Q: The site on this target, a NifU C-terminal domain-containing protein from Actinomycetota, mixes nonpolar helical surface with acidic and basic side chains. How can a binder cover the one while accommodating the others?

The target is: MRTQVEETIEVIRPALQADGGDIILREVDETTGIVSVTLTGACGTCPASDQTLKAGIERIMRDRIDGITEVIAV

The starting 93-residue minibinder is: SIAARARRLFREARRLLRRFGFDQSNITFVEKLENIVNAKDDGLLRDERRFARVLLEARRRRFRAFRRENPSDARRTERVIRLIERIIRVLAQ

A: It meets the site with its second and third helices. All structures and binding effects here are computed predictions, not measurements.

Q: Would R19A/G43E/L44G make a stronger or a weaker candidate?

A: Much stronger, by prediction, so all three mutations are kept. Binder position 19 is in helix 1, 43 and 44 are in a loop, and none steadily touches the target before or after. Elsewhere, binder Phe29, Leu33 and Glu48 gain contact with target Ala18, Ala15 and Val11, respectively, suggesting an indirect effect.

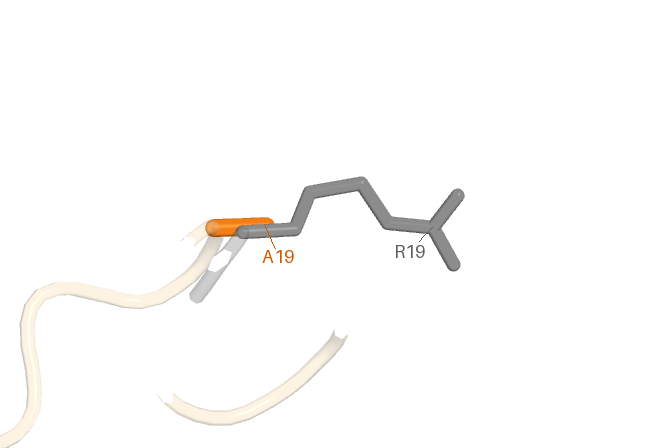
R19A is shown with the old side chain gray and the new orange; target residues, blue in close-ups, are too distant to appear. These views use one predicted model apiece and draw its polar contacts as dashes; the text follows the consensus of the predictions, so the two can differ.

Q: Does E57R bind better or worse than the best design so far?

A: About the same in the model, so it is not adopted. Either side chain on helix 3 only grazes target Thr52.

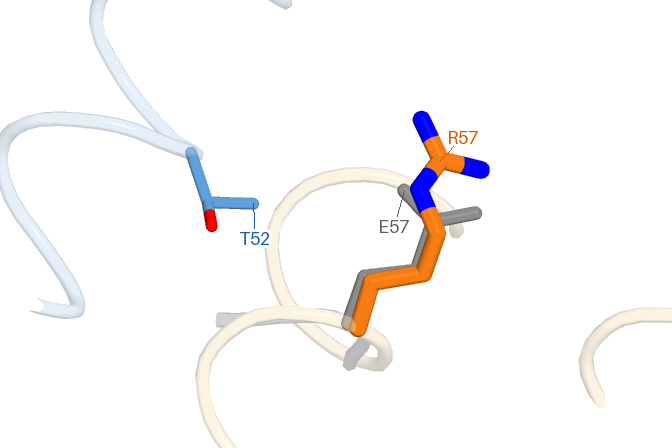
E57R beside target Thr52.

Q: What is the expected affinity change for E48I?

A: A large decrease. Binder Glu48, on helix 3, rests against target Val11, and with isoleucine no reliable complex emerges. A nonpolar residue might seem to suit valine, so that contact does not explain the loss.

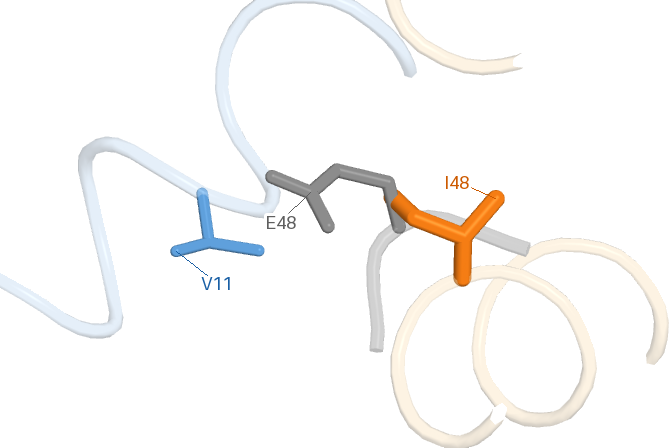
E48I beside target Val11.

Q: If we make K32Y/V54P/A58D, do we lose affinity?

A: Yes, predicted affinity falls sharply, and the binder's placement becomes uncertain. Its Lys32 previously meets target Ala18, while its Val54 and Ala58 meet target Leu53. Proline may disrupt helix 3 and aspartate may bury a charge, but their effects are not separated.

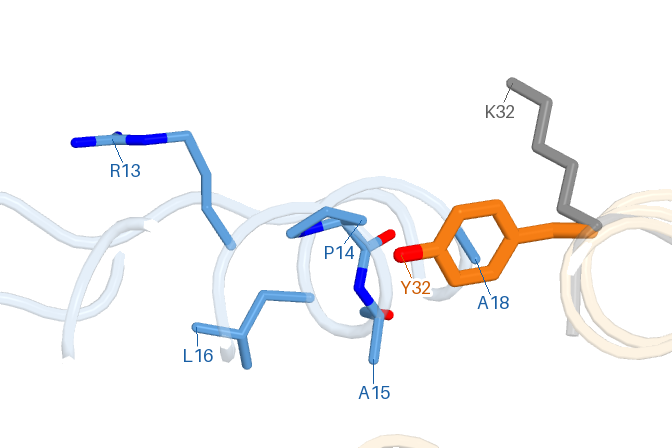
K32Y, overlaid on the earlier pose, near target Pro14, Ala15 and Ala18.

Q: How does F29Q/E48K/F51M affect recognition?

A: Modelled recognition is essentially unchanged, and the set is left behind. Binder Gln29 adds a hydrogen bond to target Asp19, and binder Lys48 still meets target Val11. Binder Met51 retains much of phenylalanine's packing, including target Ile12, Ile57 and Ile60, but loses Leu16. Gains and losses may cancel.

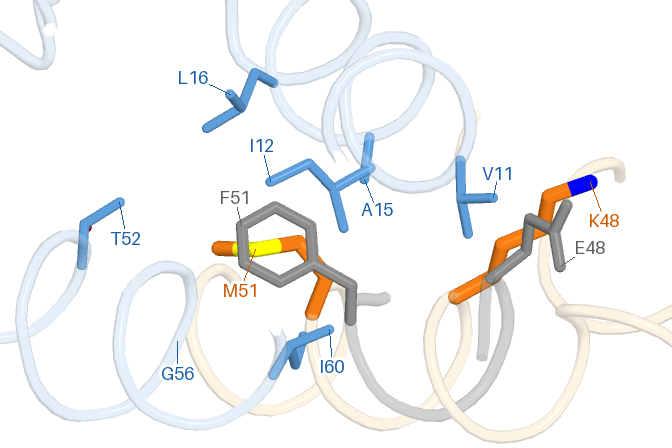
F51M and E48K with target Val11, Ile12, Leu16 and Ile60.

Q: Would D47Y/A58V/R61N bind any differently?

A: Hardly, in the prediction, so these helix 3 mutations are dropped. Binder Tyr47 trades a salt bridge to target Arg64 for packing there and a hydrogen bond to target Asp63. Binder Val58 adds contact with target Thr52, to which binder Asn61 preserves a hydrogen bond.

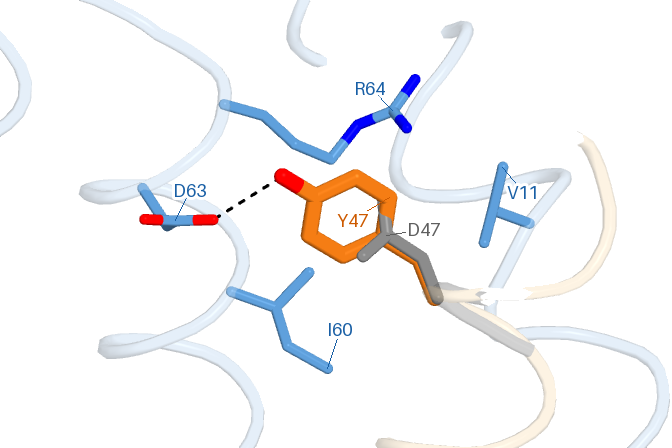
D47Y with target Val11, Ile60, Asp63 and Arg64.

Q: Is D47V a stronger or a weaker candidate?

A: Neither; it is predicted to be equivalent, and Asp47 stays. Valine gives up the salt bridge but lies against target Val11 and Arg64, so nonpolar contact may compensate.

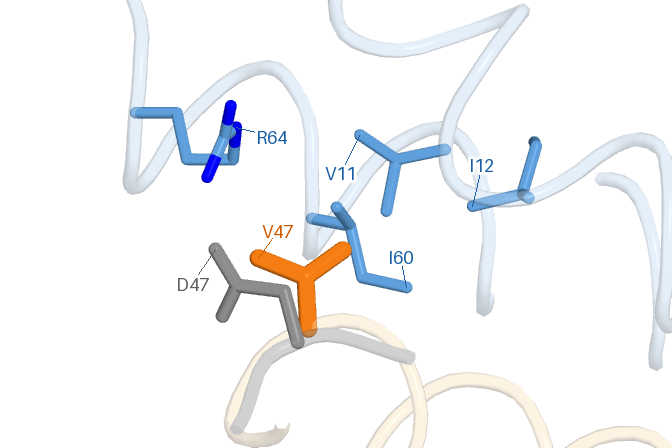
D47V with target Val11, Ile12, Ile60 and Arg64.

Q: Does L33P/L55E/E57R bind better or worse?

A: Far worse, by prediction, with no dependable binding arrangement. Binder Leu33 and Leu55 both previously cover target Ala15. Proline could distort helix 2, while glutamate would bring negative charge near target Leu16 and Asp19. E57R alone is neutral, which points toward the leucine replacements.

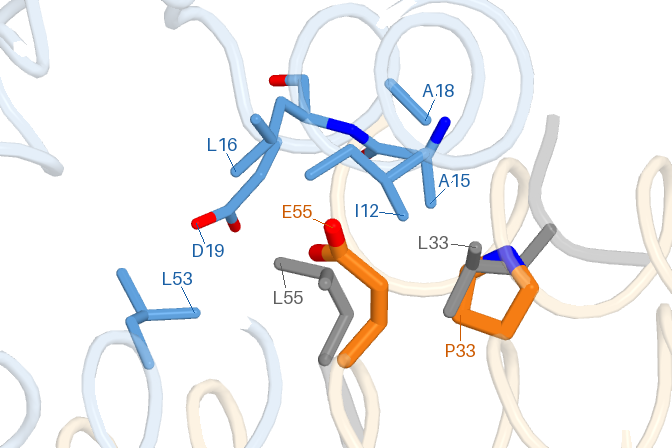
L55E and L33P, overlaid on the earlier pose, near target Ala15, Leu16 and Asp19.

Q: What affinity change is expected for A58L?

A: An increase, making this the best design so far. Binder Ala58 touches target Leu53, whereas leucine reaches target Ser49 and Thr52, and binder Phe51 picks up Leu53. The longer side chain plausibly fills this edge of the site better.

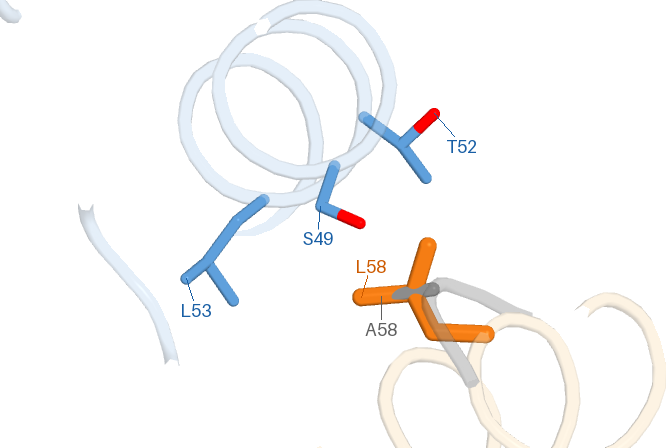
A58L with target Ser49, Thr52 and Leu53.

Q: Do we lose affinity with F51V?

A: Yes, computed affinity drops steeply. Binder Phe51 extends from helix 3 across a hydrophobic patch. Valine keeps target Ile12, Ala15 and Ile60 but loses Leu16, Leu53 and Ile57, so it is probably too short.

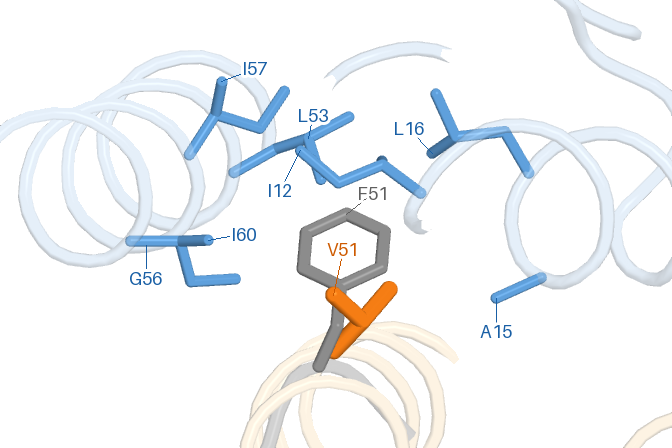
F51V among target Ile12, Leu16, Leu53, Ile57 and Ile60.

Q: What does D47S do to recognition?

A: Predicted recognition suffers badly. Serine still touches target Arg64 but loses the salt bridge, and binder helix 2 sheds contacts with target Pro14, Ala15 and Ala18. Unlike valine or tyrosine, serine may offer too little packing to replace the charge pair.

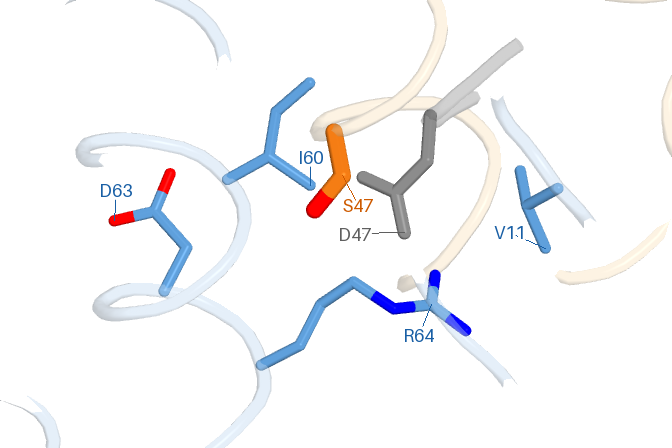
D47S with target Ile60, Asp63 and Arg64.

Q: Would F29L/L55M/R61M bind any differently?

A: Yes, much more weakly in the model, which finds no convincing fit. The mutations alter the binder's packing against target Ala15, Ala18 and Asp19 and remove the group that hydrogen-bonds to target Thr52. Which matters most is unresolved.

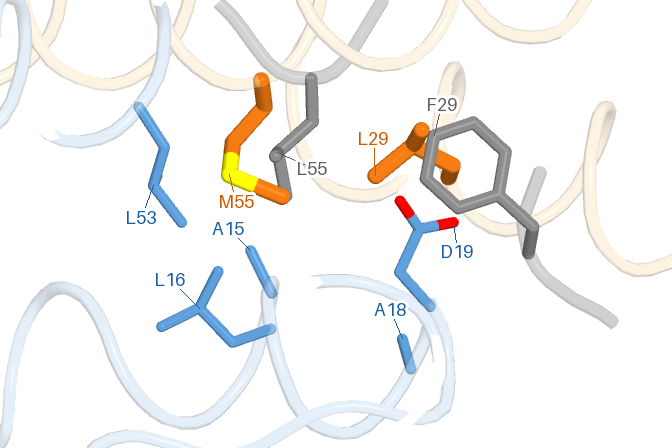
L55M and F29L with target Ala15, Ala18 and Asp19.

Q: Would I36V/R59D/R62K be stronger or weaker?

A: Far weaker, the prediction suggests, with no settled pose. Binder Ile36 previously covers target Pro14 and Ala15, and binder Arg59 and Arg62 both form salt bridges with target Asp19. Aspartate at 59 could turn attraction into repulsion, though it is not tested alone.

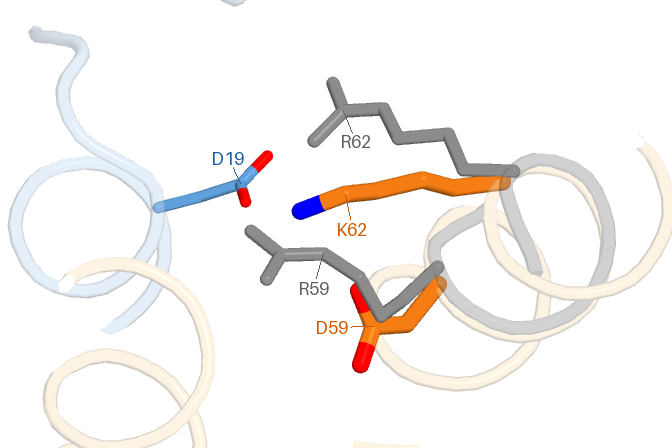
R62K and R59D, overlaid on the earlier pose, near target Asp19.

Q: I'm considering ordering L55F. Does it bind better or worse?

A: Much worse, as modelled. Binder Leu55 now touches target Ala15, and phenylalanine also reaches target Leu16, Asp19, Cys43 and Leu53. Yet binder Phe29 loses target Ala18, so the ring may crowd the interface. More contact need not mean a better fit.

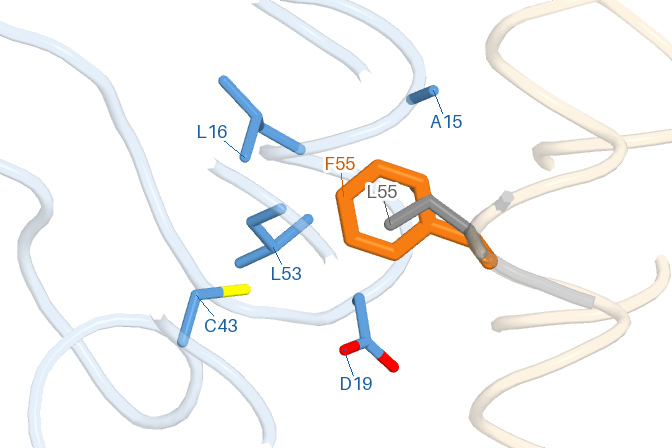
L55F with target Ala15, Leu16, Asp19, Cys43 and Leu53.

Q: What is the expected affinity change for E48K alone?

A: An increase, and it is carried forward. Lysine keeps the contact with target Val11, while binder Phe51 exchanges target Leu53 for Thr52 and Gly56. No new salt bridge explains the gain. Given isoleucine's result, a long, charged side chain may suit this position.

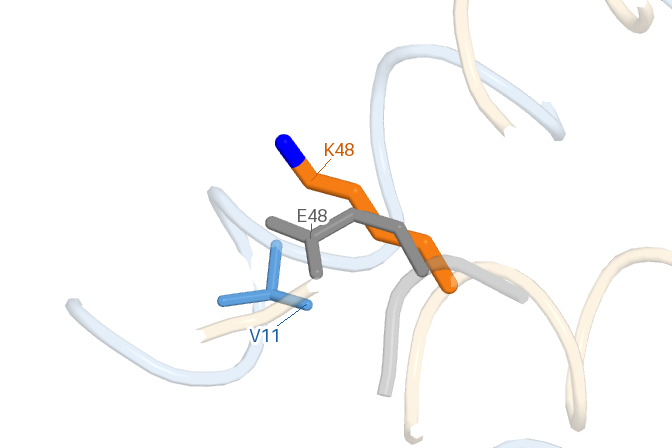
E48K beside target Val11.

Q: If we make V54A/L58A/R61A, do we lose affinity?

A: Yes, predicted affinity falls. Binder Val54 sits against target Ala55 and Gly56, binder Leu58 now meets target Ala48 and Gln51, and binder Arg61 hydrogen-bonds to that glutamine. As alanines, 54 only brushes the target and 61 loses steady contact. New contacts from 58 to target Ser49 and Leu53 apparently cannot compensate.

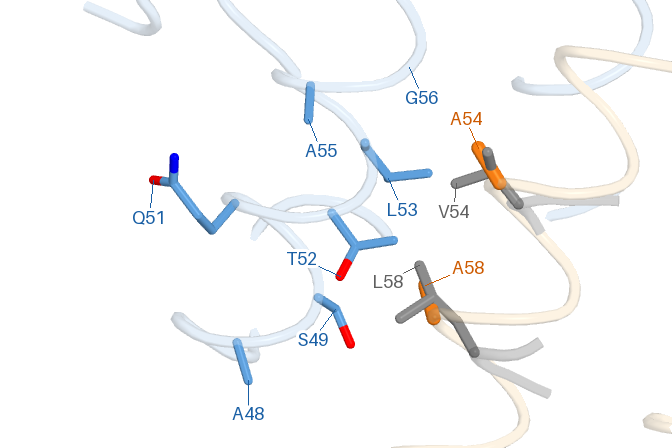
L58A and V54A with target Ala48, Ser49, Gln51, Ala55 and Gly56.

Q: How does I36K affect recognition?

A: It suffers greatly in the prediction, leaving no trustworthy complex. Binder Ile36, on helix 2, covers target Pro14 and Ala15, a nonpolar surface that probably cannot accommodate lysine's charge.

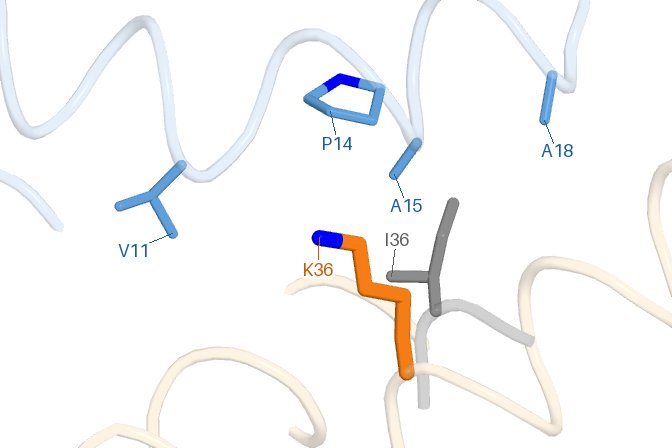
I36K near target Val11, Pro14, Ala15 and Ala18.

Q: Would R50Q bind differently from the best design so far?

A: Yes, it is expected to bind more weakly. Glutamine on helix 3 keeps contact with target Ile60 but loses the salt bridge to target Asp63. That attraction seems to outweigh any repulsion between binder Arg50 and nearby target Arg59.

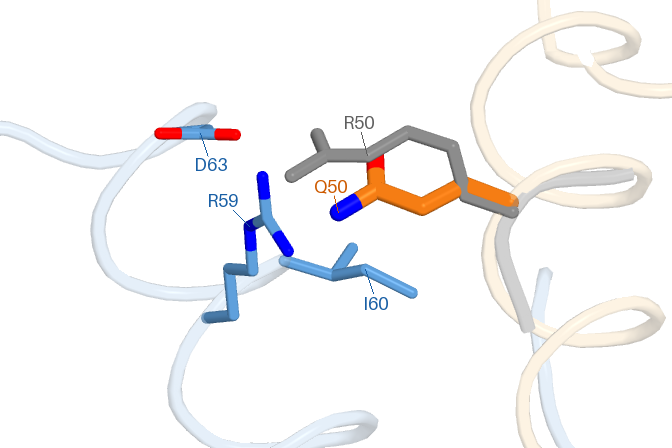
R50Q with target Arg59, Ile60 and Asp63.

Q: Is F29I/R50N/R62H a stronger or a weaker candidate?

A: Much weaker, by prediction, with no clear docking position. Binder Phe29 previously lies against target Ala18 and Asp19, and binder Arg62 only skims the latter. Losing binder Arg50's salt bridge probably contributes, as with R50Q, but the other mutations may too.

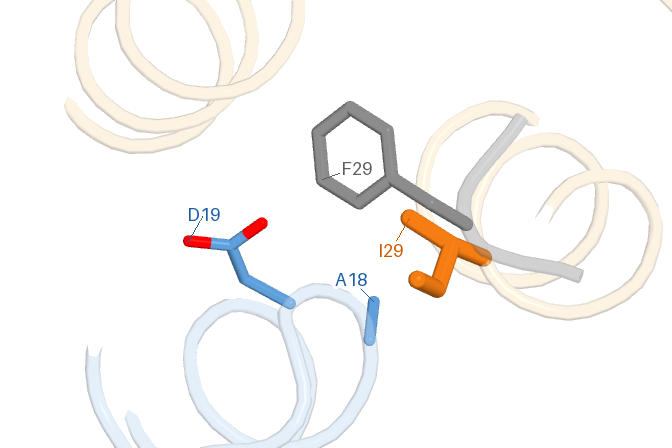
F29I with target Ala18 and Asp19.

Q: Which design is best overall?

A: The one carrying R19A/G43E/L44G/E48K/A58L, which has a confidently modelled interface and is predicted to bind far better than the start.

Its sequence is: SIAARARRLFREARRLLRAFGFDQSNITFVEKLENIVNAKDDEGLRDKRRFARVLLELRRRRFRAFRRENPSDARRTERVIRLIERIIRVLAQ

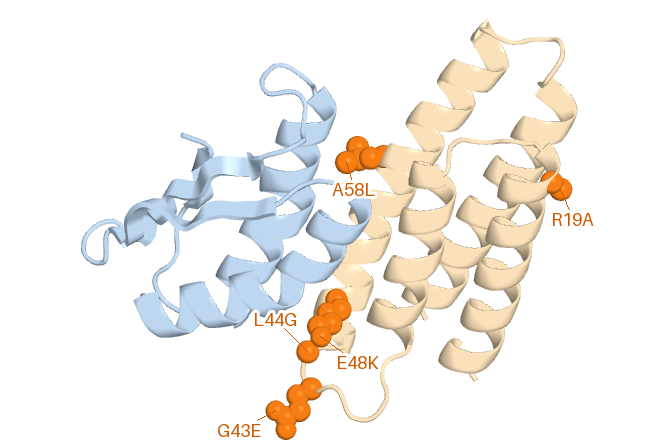
The final complex, with the target pale blue, the binder pale orange and the mutated side chains as orange spheres.

Q: What does this target want from a binder?

A: The predictions favor a fitted nonpolar core: a large side chain like phenylalanine at binder position 51 against target Ile12, Leu16, Ile57 and Ile60, isoleucine at binder 36, and leucines at binder 55 and 58. Around it they favor complementary charges, with binder Asp47, Arg50 and Arg59 facing target Arg64, Asp63 and Asp19, respectively, although valine also serves at 47. Lysine is preferred at binder 48.

On the binder, they argue against shrinking 51 to valine, phenylalanine at 55, lysine at 36, serine at 47, isoleucine at 48 and removing the charge at 50. Helix prolines and acidic residues near target Asp19 also look unfavorable, though that evidence comes only from combined mutations.